# RpiR and a nanobody, one variant at a time

The target is the HTH-type transcriptional regulator RpiR from Clostridia, possibly one domain of it.

Target sequence: MTIFDTIEKNRKFLNKNENYLLKYILENIEKVSNMRIQDLSKETFTSTATIVRFCNKLSYSGYSEFKANLRNSIDRENNHKKISDNMFLFDDIAKTKDLINDSLIDEVISIIHDAEKIDFYGEGSSKDVCIDISRKFHLVEKNCRYFNDSSIMYSTASDLDSKTLIIAISMSGETSQVIKAVNIAKTRGCRIICVTSVGYNTLANLSDKCLFIFSSEYEINNIKFKSRVTANAIMEYVFFRYLDKYL

Starting nanobody, numbered sequentially along the chain: QVQLVETGGGLVQAGGSLRLSCAASGSTFSDYNMGWFRQAPGKEREFVATINHNGTITYYADSVKGRFTISRDNGKNMVYLQMHSLKPEDTAIYYCAAATQLGLPLENLYDYWGQGTQVTVSS

A model of the two together, with the target as the first chain:
């Protein structure tokens, strides 16, 4: 049940002052989602105690829970709006560009150059990124591979040494098969580079270097889609910079 | 190689404000992403805020969102943490850190660390 469903269910039980407060909130949803209770009190001429009772009447424990649910509904609405705008891919690319700099890329391509072997870890759509980049590095005779079978990925990781570089690709940074393989590879002394979305995640915490990206998720008719365009873009940029420096 | 020195710590009453500064020395400051971490007595160091190398991307811990602002001045090799509406739970040693990748909340991604500056918020 969304916050709006809860509001509509309980709207008829609100008194005149509570309806005024509700009207202000509904007309200023984004602003209120970032407001302290004291600021909302001033803007609506409503005591903080009355605001808390209003939230309780809507079945929330207080203003903090109400505000968190309001913020969640905004995040869902903004994601749907971005999908219909179809420009979110270019926004993600522009933001991802701001995450990289020459020093970072120089470090990454040096690690790639020095590695005797490169193992790419990725599942689902991220496996497709692994396939594409491995083909590119094969063109310049780097010894690299990707995996179709997670069991083979795990058993292979168990026999690695520090001369193998792991490049792990996971948008969430929480893909269990990738994390398991990375943990195994770390016990073998492998260096880990990840490609993952900005934010706290397990894969980034396990990695020696991270190529952070922005990757928006959207849902159309219960079909969830998370673009890999920025993962492809950063890996291709790394490849071009590698060619420029070493070939 | 970067050396980092924090200043601006001190004692402040709850609800007050402080501005922390981090001076960086060494080459290529403008290539580094910068972060602030803090450590309360007996607790693990925790992430506060980060800013990318050109200042276009910032990220904050949920506990400080809306109260703290990270900024940088690449011309002066400085990073700042403007703190408002301070609470007793903000009491900690605050550390400045630098990385070539955007380290976000992950300490393992930061290569250089300052000595820290004490912030004490009295109730």

Every structure and every binding outcome described here is computed; none has been measured.

1. What happens when a leucine late in the binder's CDR3 becomes a tyrosine, L109→Y? The parent here is the starting design, and the model doesn't settle on a placement for it, so L109 has no dependable contact to report. Prediction: affinity is lower, and the starting design remains the parent. Y109 has no reliable placement either. Tyrosine is bulkier than leucine and carries a polar hydroxyl, which may suit this position less well, but the contacts can't confirm it.

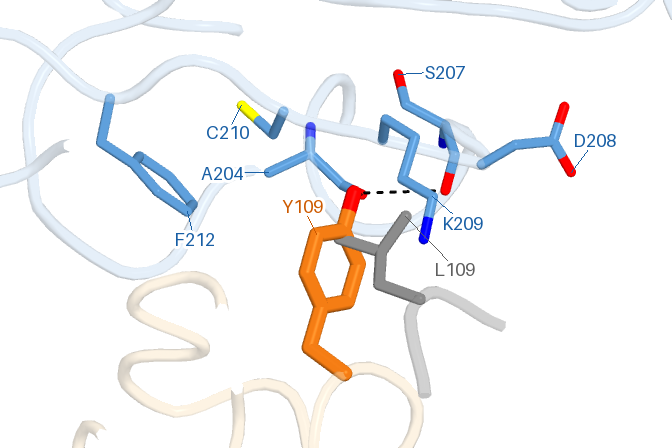
L109→Y on the binder, with the old side chain in gray, the new one in orange and target residues A204, S207, D208, K209, C210 and F212 in blue. These views use one predicted model apiece and draw its polar contacts as dashes; the text follows the consensus of the predictions, so the two can differ.

2. Does the start of CDR3 tolerate a smaller residue, A99→G? In the parent, the binder's A99 has no contact that can be trusted. Prediction: this mutation gives lower affinity, so the parent stays as it was. G99 gains no dependable contact. Glycine makes a loop more flexible, which might cost some order here, though no contact shows it.

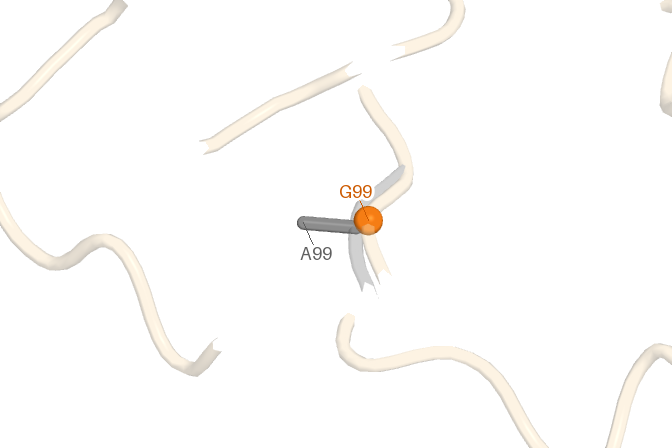
A99→G, with the old binder laid onto the new pose and no target residue close enough to be drawn.

3. What do two larger rings do, one in CDR1 and one in CDR3? This variant combines D31→Y and T100→H on the binder, and neither original residue has a clear partner in the parent. Prediction: affinity is again lower, and the pair is dropped. The modelled complex remains unsettled, so the contacts don't explain the result, and the two mutations can't be judged separately.

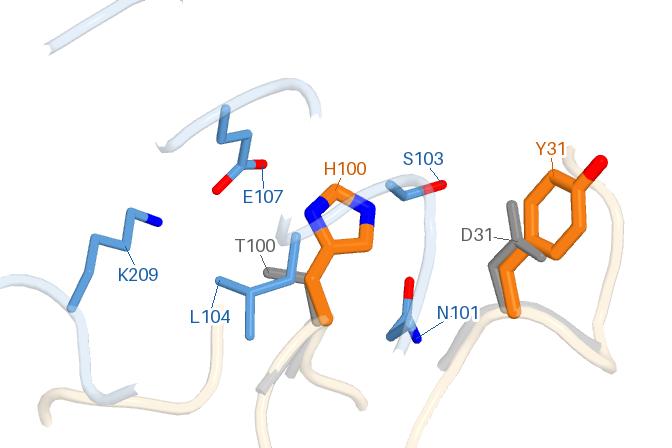
D31→Y and T100→H on the binder, near target residues N101, S103, L104, E107 and K209.

4. Can an amide in CDR1 give way to an acid of nearly the same size, N33→D? No firm contact is known for N33 in the parent. Prediction: the swap lowers affinity, and N33 is kept. D33 has no trustworthy contact. The mutation adds a negative charge with little change in size, so charge is a possible cause, but the model shows no partner that would settle it.

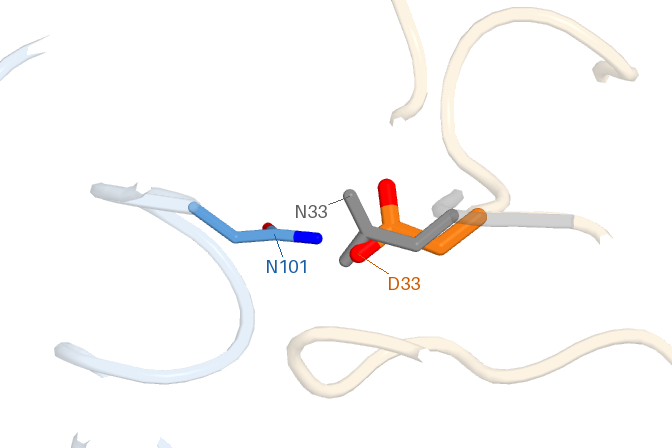
N33→D on the binder, near target residue N101.

5. How does a long, positively charged side chain do in the middle of CDR3, L106→R? In the parent, L106 has no well-defined neighbor on the target. Prediction: affinity is lower, and L106 stays for now. R106 isn't placed reliably either. Arginine gives up leucine's greasy surface for a charge, which may be a poor trade here.

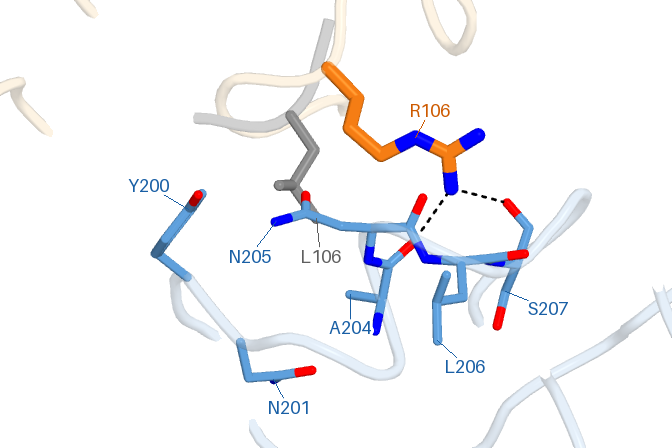
L106→R on the binder, near target residues Y200, N201, A204, N205, L206 and S207.

6. What if the same CDR3 position takes an aromatic residue while CDR2 gains a greasy one? This variant carries L106→Y and N54→I, and neither original residue has a settled contact. Prediction: affinity is higher, and both mutations go into the new parent. The model now places Y106 against the target's Y200, A204 and N205, with a hydrogen bond to the backbone of N201, while I54 rests against the target's D98. Tyrosine can pack and hydrogen-bond at once, which probably helps, but the gain belongs to the pair.

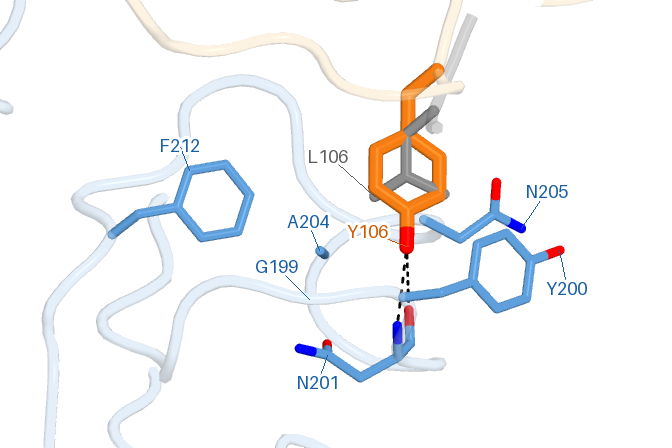
L106→Y on the binder, near target residues G199, Y200, N201, A204, N205 and F212.

7. Does one extra methyl group in CDR3 matter, G103→A? In the parent, G103 has no lasting contact with the target. Prediction: affinity is essentially unchanged, and the parent keeps its glycine. A103 only grazes the target's F212, so a small side chain with so little to touch would be expected to change little.

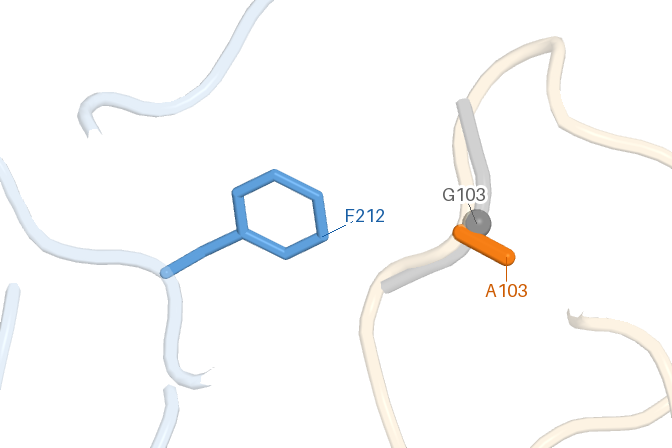
G103→A, with the old binder laid onto the new pose, near target residue F212.

8. What does a ring offer near the end of CDR3, N108→H? The parent's N108 makes only slight contact with S207, in a loop of the target. Prediction: affinity is much higher, and H108 joins the parent. The histidine lies against the target's N205 and hydrogen-bonds to the backbone of S207, while the binder's Q101 loses its packing on the target's K209. Histidine's larger, polar ring likely fills this spot better than asparagine.

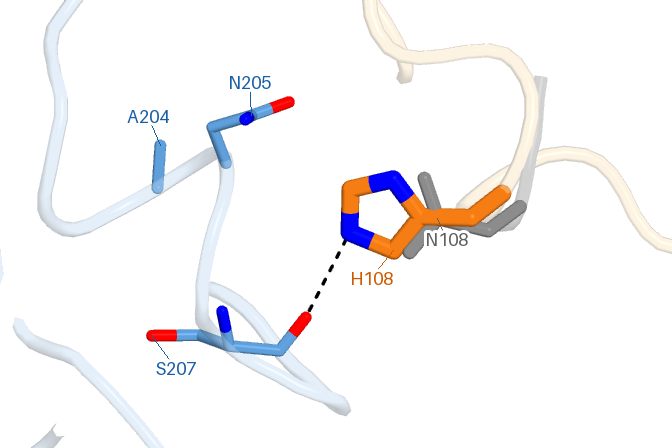
N108→H on the binder, near target residues A204, N205 and S207.

9. Could an acid do the histidine's job, H108→D? The parent's H108 packs on the target's N205 and bonds to the backbone of S207. Prediction: affinity is much lower, and the histidine stays. The model loses its confident placement, so D108 has no dependable contact. Aspartate is smaller, has no ring and is negatively charged, any of which could explain the loss.

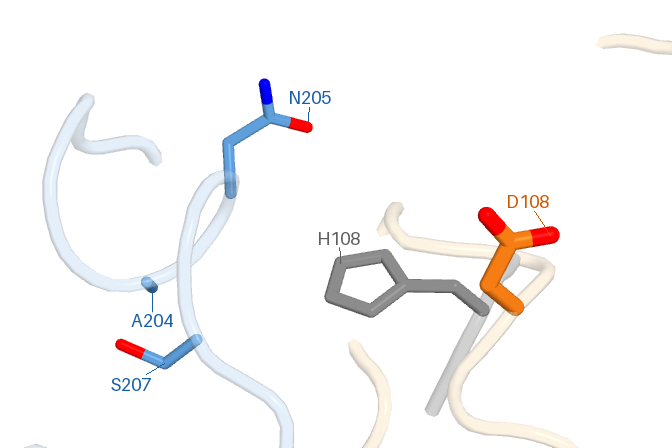
H108→D on the binder, near target residues A204, N205 and S207.

10. And an acid in place of the tyrosine, Y106→E? In the parent, Y106 packs on the target's Y200, A204, N205 and F212 and hydrogen-bonds to the backbone of G199 and N201. Prediction: the drop in affinity is large, and Y106 is retained. No reliable pose is left for E106. Glutamate lacks the aromatic ring and brings a negative charge, a likely mismatch for this mostly uncharged patch.

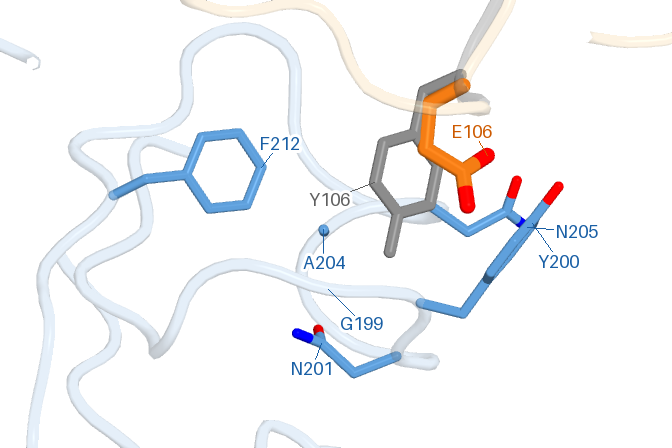
Y106→E on the binder, near target residues G199, Y200, N201, A204, N205 and F212.

11. Can CDR1 and CDR2 be trimmed together, with D31→S and Y59→I? In the parent, D31 packs on the target's S103 and hydrogen-bonds to it, and its backbone bonds to N101. Y59 packs on the target's V198. Prediction: affinity is far lower, and both mutations are discarded. S31 keeps only the backbone bond, whereas I59 still packs on V198. Elsewhere, the binder's Q101 regains K209, and its D111 no longer sits near the like-charged E107. The shorter serine's lost contacts with S103 are a plausible cause, but the pair doesn't isolate it.

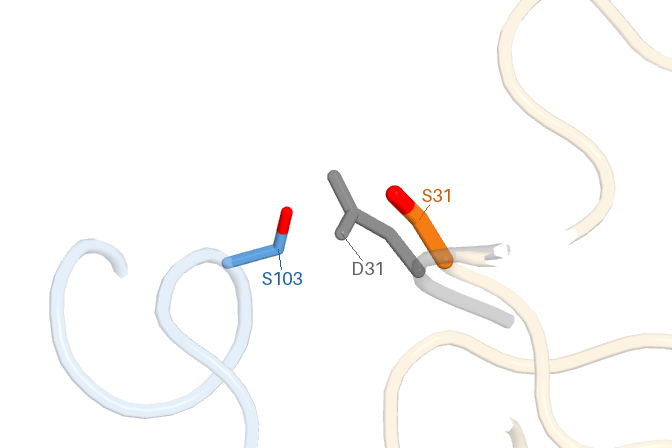
D31→S on the binder, near target residue S103.

12. What happens when a rigid residue in CDR3 becomes the most flexible one, P105→G? The parent's P105 packs on the target's Y200. Prediction: affinity is higher, and G105 enters the parent. Its backbone now hydrogen-bonds to Y200, and the neighboring L104 of the binder packs on Y200 too. Glycine's flexibility may let the loop settle more closely here.

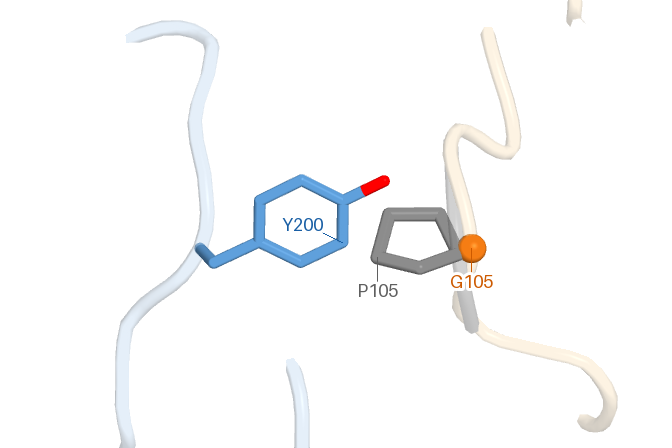
P105→G, with the old binder laid onto the new pose, near target residue Y200.

13. With the loop changed, does arginine suit position 106, Y106→R? The parent's Y106 still packs on the target's Y200, A204, N205 and F212 and bonds to the backbone of G199 and N201. Prediction: affinity is lower, and the tyrosine stays. R106 keeps all the packing and the G199 bond and adds one to N205, but loses N201. Around it, the binder's Q101 gains F212, L104 loses F212, and H108 loses its bond to the backbone of A204. Arginine has no aromatic ring, which may be part of the cost.

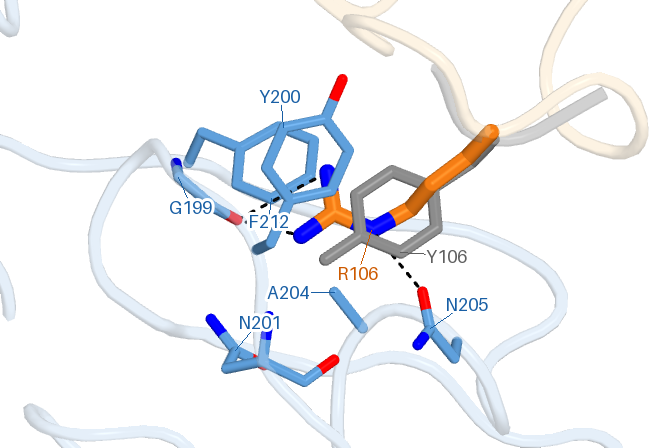
Y106→R on the binder, near target residues G199, Y200, N201, A204, N205 and F212.

14. How much do two CDR3 leucines matter, changed together as L104→V and L109→R? In the parent, L104 packs on the target's V198, G199, Y200 and F212, and L109 packs on C210 and F212. Prediction: affinity falls sharply, and both leucines are kept. V104 only skims V198 and Y200, while R109 trades its packing for hydrogen bonds to the backbone of A204, S207 and D208. Bonds made by the binder's T100, G105 and H108 or their packing also thin out. Lost greasy contact is a reasonable explanation, shared between the two.

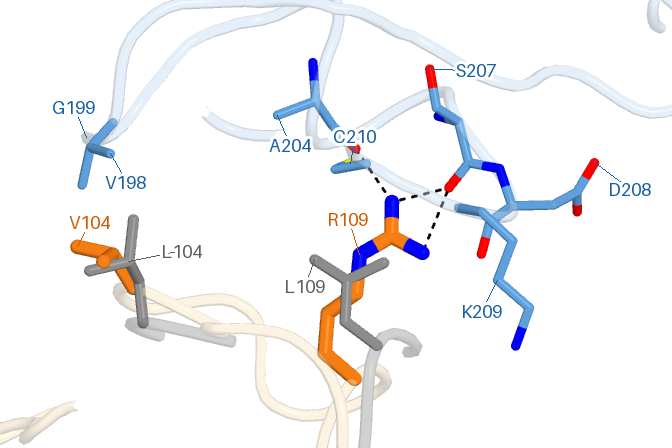
L104→V and L109→R on the binder, near target residues V198, G199, A204, S207, D208, K209 and C210.

15. Does a polar side chain work at that second leucine on its own, L109→N? The parent's L109 packs on the target's C210 and F212. Prediction: affinity is much lower, and L109 remains. N109 just brushes C210 and loses F212. The binder's Q101 also stops packing on the target's L104, and H108 loses its bond to the backbone of A204. A polar amide is probably a poor match for this greasy strand.

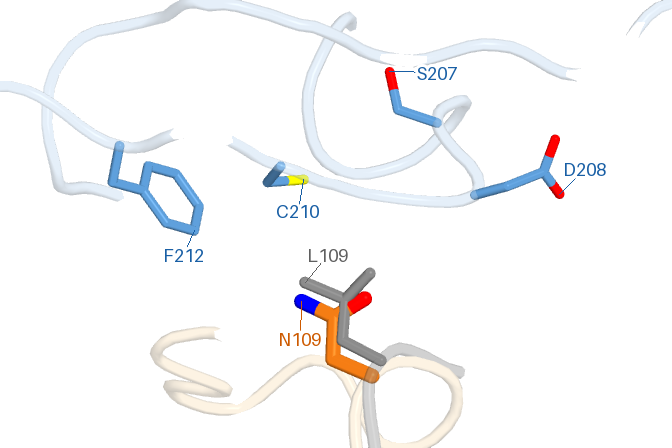
L109→N on the binder, near target residues S207, D208, C210 and F212.

The overall best is the parent that emerged from variant 12, carrying N54→I, P105→G, L106→Y and N108→H. Its predicted affinity is far higher than the starting design's, and its modelled pose is confident.

Final nanobody: QVQLVETGGGLVQAGGSLRLSCAASGSTFSDYNMGWFRQAPGKEREFVATINHIGTITYYADSVKGRFTISRDNGKNMVYLQMHSLKPEDTAIYYCAAATQLGLGYEHLYDYWGQGTQVTVSS

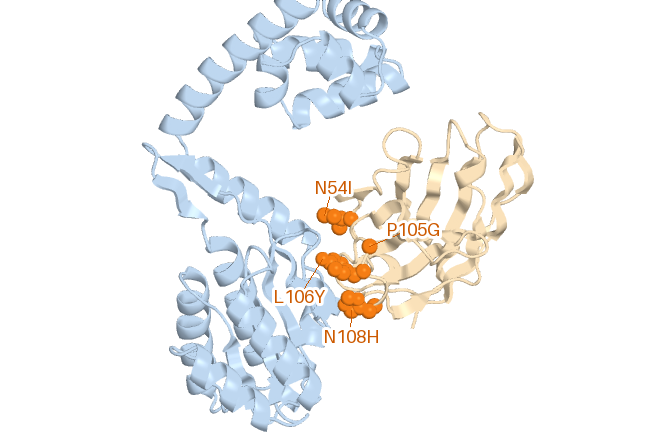
The whole final complex, with the target in pale blue, the binder in pale orange and the side chains that differ from the start as orange spheres.

What does this target want from a binder? The predictions favor a CDR3 that carries most of the interface. Position 106 favors tyrosine, which packs across Y200, A204, N205 and F212 of the target and bonds to nearby backbone; arginine and glutamate both do worse there. Position 108 favors histidine over asparagine and, by a wide margin, over aspartate. Position 109 favors leucine against the target's C210 and F212, and asparagine alone is costly. Leucine at 104 also looks valuable, though it was changed only alongside 109. Glycine at 105 is favored over proline, while 103 seems indifferent to a methyl group.

CDR1 and CDR2 hold the other side, around the target's D98 to S103. D31 appears useful for its contacts with S103, but both variants that changed it changed another residue too. I54 arrived together with Y106, so its own share is unknown. The predictions advise against acids at 106 and 108 and polar or charged replacements at 109. One loose end remains: the binder's D111 sits near the target's E107, a like-charged pair that no variant tests directly.